The target is a YhcH/YjgK/YiaL family protein from unclassified Bdellovibrionales, and the binder is a small helical protein.

Target sequence: MIYDLQKNWSVYFDSPLWKEIGRFVSSLSADVEEGEHEIGRSGVIGRVSSNQTRSRSGAKPEAHNQFIDIQIVLTGEEIILCQPREFCRTSDPYVSERDVEFFYPDAGIPGVELRLVPGAFAIFYPQDAHTPLLMPRNQAELVKKIVIKVPVGAAI
Starting binder sequence: NAVAAAHQALAYRQFFLDQMYDEQERQGVSPEQTRRDAAFVLRALEELQRARAAGNGGRLTREQRREIAREVRRRLREFRRRQR

In silico complex, binder last:
């Protein structure tokens, strides 16, 4: 799991693919059209969407096997919980068609709380169970975000 | 290449299904109905992606992706209407 400011992208990533993703990320504005965006011709896809933040109560952690998630807030804010996948107990077994496994929420599992704001980014690898779209304040708020799916094994 | 095209197709299906699950949860659709809809949608996506990708090295253009999305949503509406 990585959490940092977008201006620090080159600290983590040096390959041509990840540099291309970095250029795409640096070009994003709050006005970007919702829906799917192809990043160059690499086959890397991002989806821009707007969602209400949700209560932590009953929110299930998720993990992926085939893609690395890049999550970036364009407007608003969200909390994402992140816990080692190995410590989580499966509630919904992995489904390859969705590339997702869900886990029981458990506050007793050690982890981190990430606050996503414009200018930051988070990266979730397959070993990172994460619970997105949580309220930063005790009320539902609109967040506009992009989720970018990067194939596992892409050069860093 | 073929690997990049396969990853693209998978990512689009995953995004489509995730959006459908979110929408149906907001609409109060039962988990059982959502699973039926997801199975239908997955078959429709795979069929249309395969048919459209044949002439472009396995890749879909933006226009093809939009057309597929419209057609899958149309088919899903018909599928649900027939279940009454």
């Amino acid at each position: 799991m990585i959490y940092d400011l977008q201006k620090n992208w080159s600290v983590y990533f040096d390959s041509p693919l990840w540099k291309e993703i970095g250029r795409f990320v640096s070009s994003l504005s709050a006005d970007v059209e919702e829906g799917e965006h192809e990043i160059g011709r690499s086959g890397v896809i991002g989806r821009v969407s707007s969602n209400q933040t949700r209560s932590r109560s009953g929110a299930k952690p998720e993990a992926h096997n085939q893609f690395i998630d890049i999550q970036i807030v364009l407007t608003g804010e969200e909390i994402i919980l992140c816990q080692p996948r190995e410590f989580c107990r499966t509630s919904d077994p992995y489904v390859s068609e969705r590339d997702v496994e869900f886990f029981y929420p458990d506050a007793g599992i050690p982890g981190v709380e990430l606050r996503l704001v414009p200018g930051a980014f988070a990266i979730f690898y397959p070993q990172d169970a994460h619970t997105p779209l949580l309220m930063p304040r005790n009320q539902a708020e609109l967040v506009k975000k992009i989720v970018i799916k990067v194939p596992v094994g892409a050069a860093i | 290449n073929a690997v990049a095209a396969a990853h693209q197709a998978l990512a689009y299906r995953q995004f489509f299904l995730d959006q459908m699950y979110d929408e149906q949860e907001r609409q109060g659709v039962s988990p059982e109905q959502t699973r039926r809809d997801a199975a239908f949608v997955l078959r429709a996506l795979e069929e249309l992606q395969r048919a459209r990708a044949a002439g472009n090295g396995g890749r879909l253009t933006r226009e093809q992706r939009r057309e597929i999305a419209r057609e899958v949503r149309r088919r899903l509406r018909e599928f649900r209407r027939r279940q009454r």

Every structure and every outcome described here is a computer prediction, not a laboratory measurement.

### Design 1: Q14G

Gln14 sits in the binder's helix 1. Its side chain hydrogen-bonds to the backbone of the target's Arg98 and Asp99, and it also packs against Arg98. What happens if glycine removes that side chain?

Result: The design scores above the starting binder and becomes the parent. Gly14 makes only slight contact with Arg98, while the binder's Leu10 now packs against the target's Glu97, Arg98 and Asp99. Those new contacts may make up for the lost hydrogen bonds, though this is only an inference.

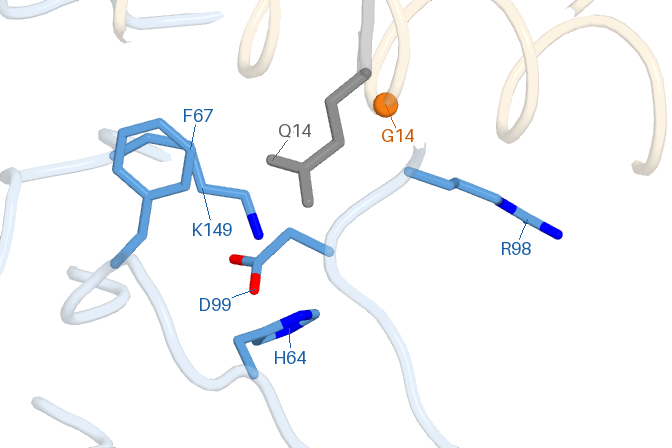
Q14G beside the target's Phe67, Arg98, Asp99 and Lys149, with the old side chain in gray, the new residue in orange and the target's residues in blue. Throughout, dashed lines are the polar contacts of just the one model drawn; the discussion ignores those that don't recur across predictions.

### Design 2: A4I, Q8N, F15R, Q19Y

All four mutations fall in helix 1. Ala4 lightly touches the target's Ser42 and Gly43. Gln8 hydrogen-bonds to Glu38 and packs on Ile45. Phe15 lies against Ile45, Gly46, Arg47, Val147 and Lys149, and Gln19 hydrogen-bonds to Arg47. Can the helix take all four changes at once?

Result: The predicted effect is strongly negative, and the parent stays. The model no longer places the binder reliably, so there are no new contacts to interpret. Arg15 would bring positive charge towards Arg47 and Lys149, which may contribute, but the four mutations cannot be separated.

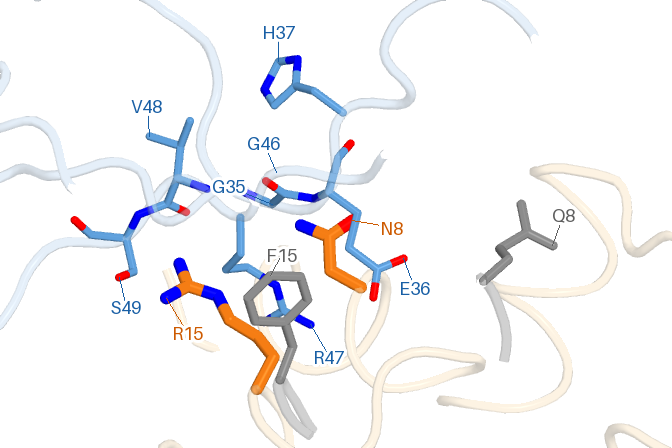
F15R and Q8N laid onto the parent's pose, near the target's Glu36, Gly46 and Arg47.

### Design 3: G14I

Position 14 now holds glycine, which hardly reaches the target's Arg98. What does a bulky, nonpolar isoleucine do there?

Result: This design ranks higher than the parent and replaces it. Ile14 packs against the target's Phe67, Arg98, Asp99 and Lys149. In helix 3, the binder's Arg62 gains a hydrogen bond to the backbone of Glu36, and Arg66 gains a salt bridge with Glu33. A likely reason for the gain is that isoleucine offers Phe67 a nonpolar partner.

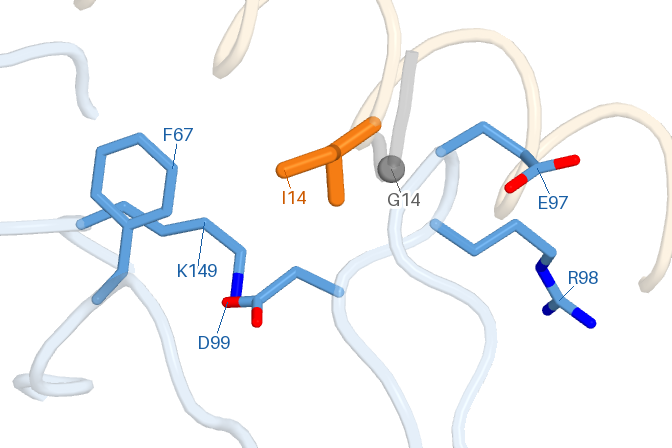
G14I beside the target's Phe67, Arg98, Asp99 and Lys149.

### Design 4: I14N, F15Y, L60K, R62N

In helix 1, Ile14 packs on the target's Phe67, Arg98, Asp99 and Lys149, and Phe15 covers Ile45, Gly46, Arg47, Val147 and Lys149. Leu60, in a loop, lightly touches Glu38. Arg62, in helix 3, forms a salt bridge with Glu33 and hydrogen-bonds to the backbone of Glu36. How does a more polar set of side chains fare?

Result: It is expected to be a much weaker binder, so the parent is kept. Asn14 retains only Arg98, and Asn62 loses both of its polar contacts. Tyr15 still packs on the target and adds hydrogen bonds to its backbone, and Lys60 touches Glu38 much as leucine did. Losing nonpolar contact at position 14 may hurt, but the mutations came together.

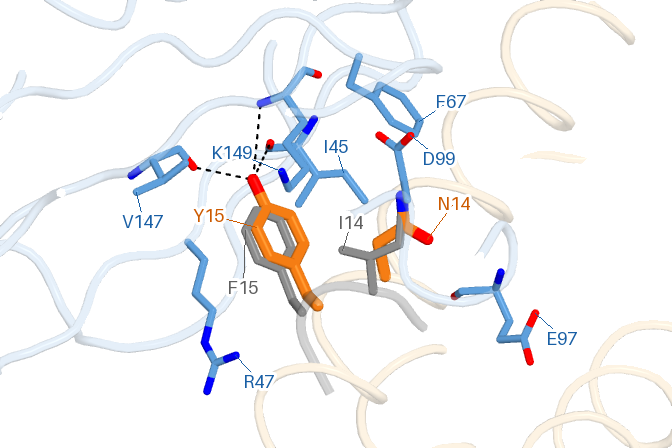
F15Y and I14N beside the target's Ile45, Arg47, Phe67 and Lys149.

### Design 5: D18T

Asp18, in helix 1, forms a salt bridge with the target's Arg98. Can threonine, polar but uncharged, stand in for it?

Result: The design scores below the parent, which stays in place. Thr18 makes no lasting contact with the target, and Arg62 loses its hydrogen bond to the backbone of Glu36. The simplest explanation is the loss of a negative charge facing Arg98.

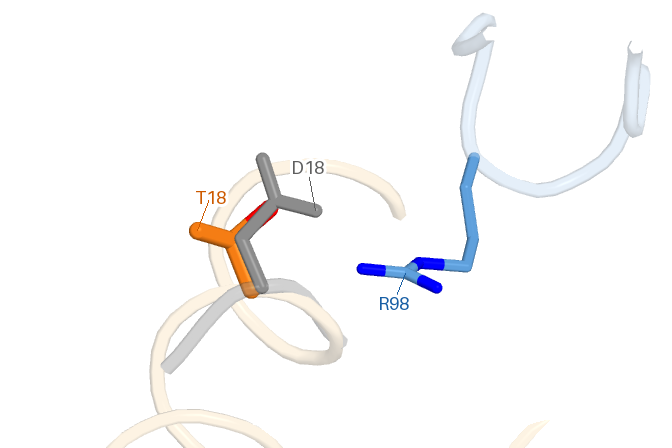
D18T beside the target's Arg98.

### Design 6: R59Q

Arg59 lies in the loop before helix 3. It forms a salt bridge with the target's Glu38 and hydrogen-bonds to the backbone of Arg41. Does it need its charge?

Result: The prediction hardly moves, and the parent is retained. Gln59 gives up the salt bridge but keeps the hydrogen bond to Arg41's backbone, which may be enough to hold the design level.

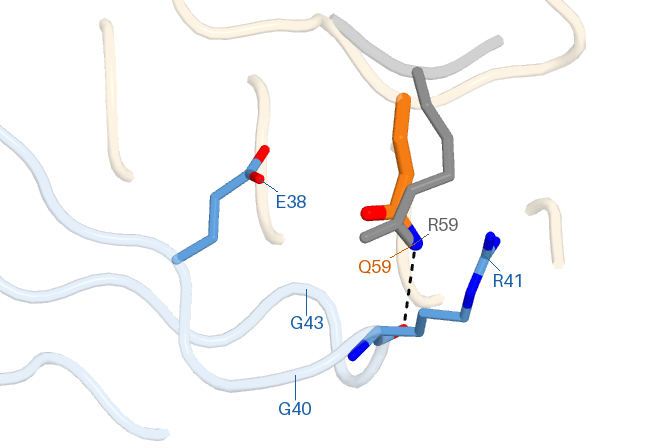
R59Q beside the target's Glu38, Arg41 and Gly43.

### Design 7: R62K

Arg62 pairs with the target's Glu33 and hydrogen-bonds to the backbone of Glu36. Is lysine, with the same charge, an equal substitute?

Result: The two designs rank about level, so the parent carries on. Lys62 only grazes Glu33 and Glu36. Its positive charge still suits this acidic patch, which may be why the weaker contacts cost so little.

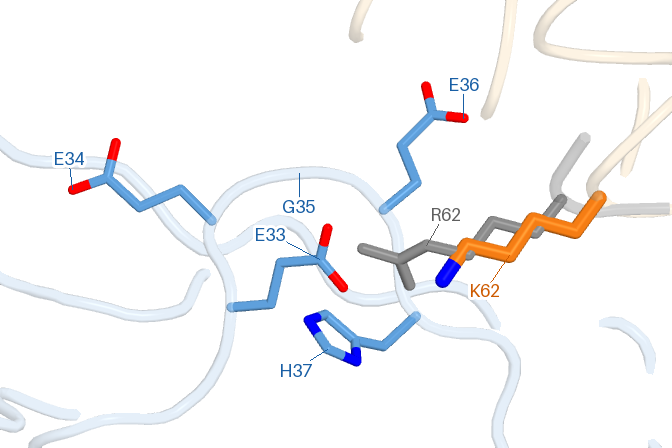
R62K beside the target's Glu33 and Glu36.

### Design 8: Y12M, Q24Y

Tyr12 packs on the target's Glu36. Gln24, farther along helix 1, has no steady contact with the target. What do methionine at 12 and tyrosine at 24 change?

Result: The pair is predicted to bind more tightly than the parent, and both mutations are carried forward. Met12 still packs on Glu36, and Tyr24 still touches nothing steadily. The contacts don't explain the gain, nor do they show which mutation brings it.

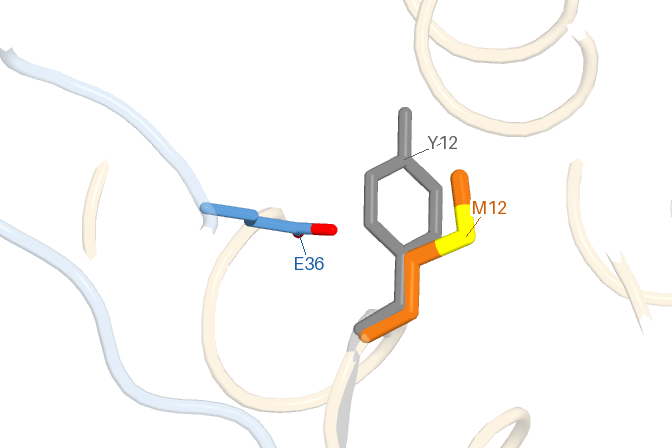
Y12M beside the target's Glu36.

### Design 9: L10Q

Leu10, in helix 1, packs on the target's Phe67. Could glutamine serve as well there?

Result: The design falls far below the parent, which remains. Gln10 still packs on Phe67 and adds a hydrogen bond to the target's Gln66. In this setting, the new bond may not repay the loss of a nonpolar side chain next to Phe67.

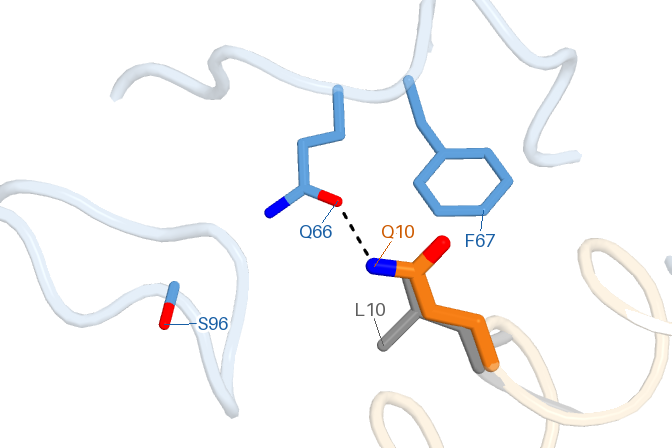
L10Q beside the target's Gln66, Phe67 and Ser96.

### Design 10: M12W, F15L, Q19A, Y21K

Four helix 1 positions change together. Met12 packs on the target's Glu36, Phe15 covers Ile45, Gly46, Arg47, Val147 and Lys149, Gln19 brushes Arg47, and Tyr21 packs on Arg98. Does the helix tolerate this new mix?

Result: It is predicted to bind much more weakly, and the parent stays. Trp12 hydrogen-bonds to Glu36, Leu15 loses Val147, and Ala19 packs on Arg47. Lys21 sits close to Arg98, and that meeting of like charges is a plausible problem, though not one this design can isolate.

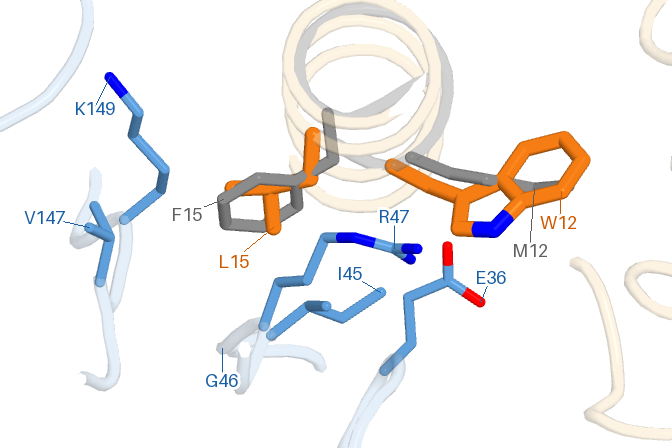
F15L and M12W beside the target's Glu36, Ile45, Arg47 and Val147.

### Design 11: D18F, L42K

Asp18 forms its salt bridge with the target's Arg98, while Leu42, in helix 2, packs on Glu97. What if the first becomes aromatic and the second positively charged?

Result: The predicted effect is negative and large, so neither mutation is kept. The model loses confidence in where the binder sits, leaving no contacts to read. Loss of the negative charge at 18 may matter here, but the role of L42K remains unknown.

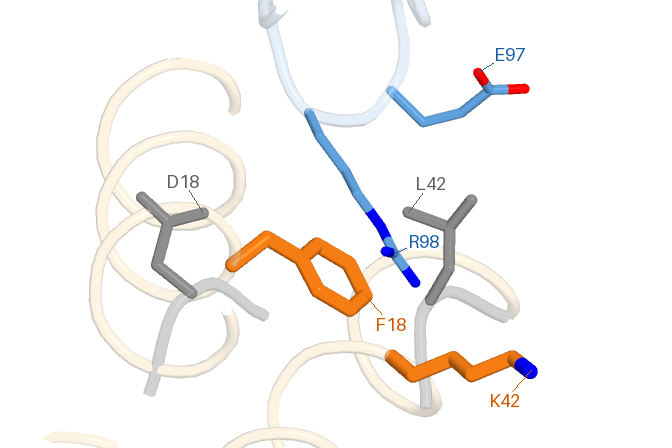
D18F and L42K beside the target's Glu97 and Arg98.

### Design 12: R66K

Arg66, in helix 3, forms a salt bridge with the target's Glu33. Does it matter which positively charged side chain does this?

Result: There is little to choose between the two designs, and the parent is kept. Lys66 forms the same salt bridge, so the preserved charge probably accounts for the steady prediction.

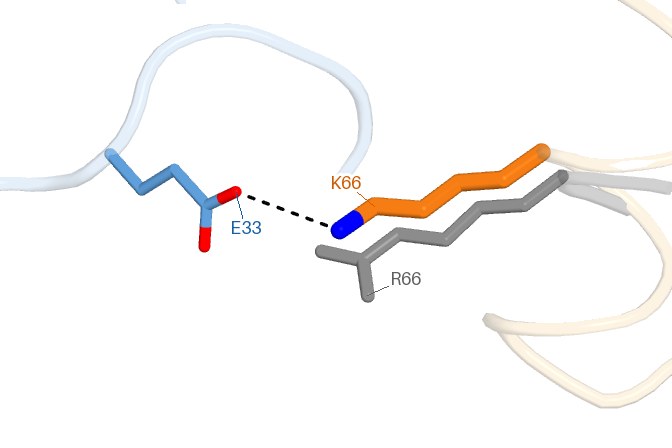
R66K beside the target's Glu33.

### Design 13: I14H

Ile14 packs on the target's Phe67, Arg98, Asp99 and Lys149. How does histidine, a ring with more polar character, compare?

Result: The design ranks far lower than the parent, which stays. His14 packs on Arg98 and Asp99 but loses Phe67 and Lys149. A more polar side chain is probably a poorer match for Phe67.

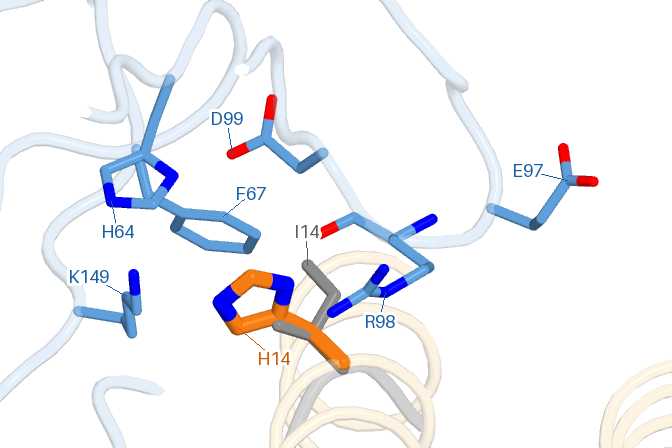
I14H beside the target's Phe67, Arg98, Asp99 and Lys149.

### Design 14: L10Q, L42A, E46R, R59F

Leu10 packs on the target's Phe67, and Leu42 on Glu97. Glu46, in helix 2, has no steady contact. Arg59 forms a salt bridge with Glu38 and packs on Arg41. What do these four mutations do as a group?

Result: The group scores above the parent, and all four mutations are carried forward. Gln10 contacts Gln66 and Phe67, Ala42 barely reaches Glu97, Arg46 forms a salt bridge with Glu97, and Phe59 packs on Gly43. The new pairing of opposite charges at 46 may help. L10Q did badly alone, so its effect seems to depend on its surroundings, but no single mutation can claim the gain.

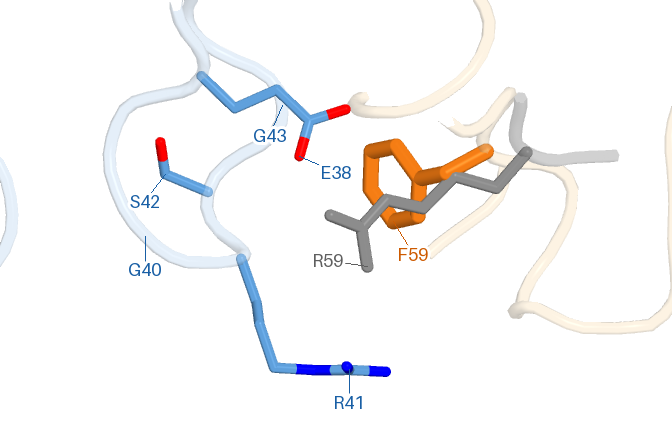
R59F beside the target's Glu38, Arg41 and Gly43.

### Design 15: F15Y, Y21F, A42G, L60R

Phe15 packs across the target's Ile45, Gly46, Arg47, Val147 and Lys149, and Tyr21 packs on Arg98. Ala42 and Leu60 lightly touch Glu97 and Glu38. Do these swaps improve the fit?

Result: This is expected to be a weaker binder than the parent, which remains. Tyr15 gains hydrogen bonds to the target's backbone, Phe21 still packs on Arg98, and Gly42 and Arg60 touch as little as before. Elsewhere, His7 loses Phe67, Ala11 loses Ile45 and Phe59 loses Gly43. Those losses may contribute, but the responsible mutation is unclear.

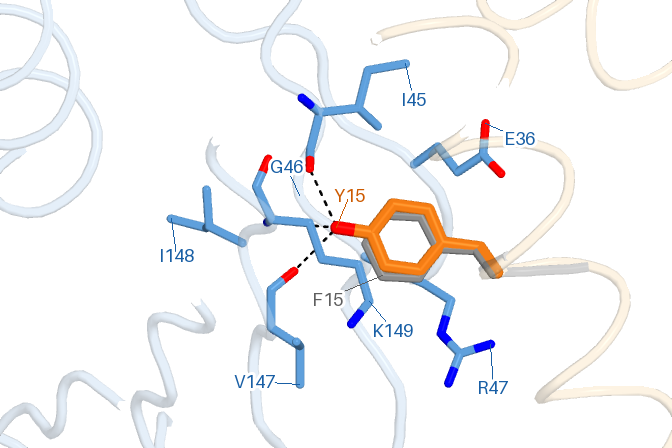
F15Y beside the target's Ile45, Arg47, Val147 and Lys149.

### Design 16: R65M

Arg65, in helix 3, forms salt bridges with the target's Glu36 and Glu38. Can an uncharged methionine take its place?

Result: The prediction is about even with the parent, which is retained. Met65 packs on Glu36 and Ile45, and the neighboring Arg62 gains contacts with Glu33, Glu34 and Glu38. These may offset the missing salt bridges.

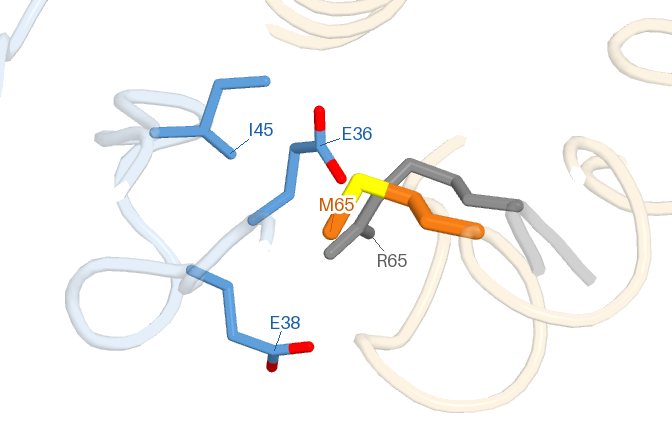
R65M beside the target's Glu36, Glu38 and Ile45.

### Design 17: Y21K

Tyr21 packs on the target's Arg98. What does lysine do there as the only change?

Result: The design scores far below the parent, so tyrosine stays. Lys21 still packs on Arg98, but it places one positive charge near another, and that repulsion is the likely cause.

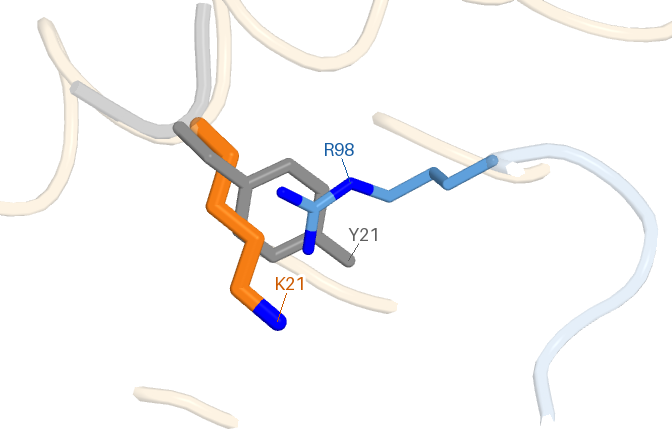
Y21K beside the target's Arg98.

### The best design

The best prediction is design 14, which ranks far above the starting binder. It carries L10Q, Y12M, Q14I, Q24Y, L42A, E46R and R59F.

Final binder sequence: NAVAAAHQAQAMRIFFLDQMYDEYERQGVSPEQTRRDAAFVARALRELQRARAAGNGGFLTREQRREIAREVRRRLREFRRRQR

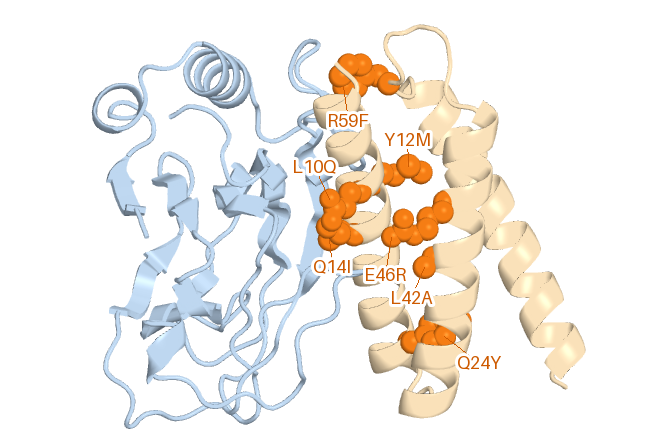
The whole final complex, with the target in pale blue, the binder in pale orange and the side chains that differ from the start as orange spheres.

### What this target wants from a binder

The predictions favor a first helix that combines nonpolar contact with well-placed charge. Position 14 does best with isoleucine, which packs on the target's Phe67. Histidine does far worse, and asparagine appears only in a failing group. Phe15 is worth keeping: arginine, leucine and tyrosine all appear in lower-ranked designs, though never alone.

Around the target's Arg98, the predictions favor aspartate at 18 and an aromatic residue at 21. Threonine at 18 ranks lower, and lysine at 21 is strongly disfavored. Near Glu97, arginine at 46 is a promising but untested-alone choice.

Helix 3 faces the target's acidic residues Glu33, Glu36 and Glu38, and positive side chains suit it. Still, it is forgiving: lysine works about as well as arginine at 62 and 66, and even methionine holds level at 65. Loop position 59 also tolerates change.

Position 10 calls for caution. Glutamine is poor there alone, yet it belongs to the best group, so it is best judged together with its partners.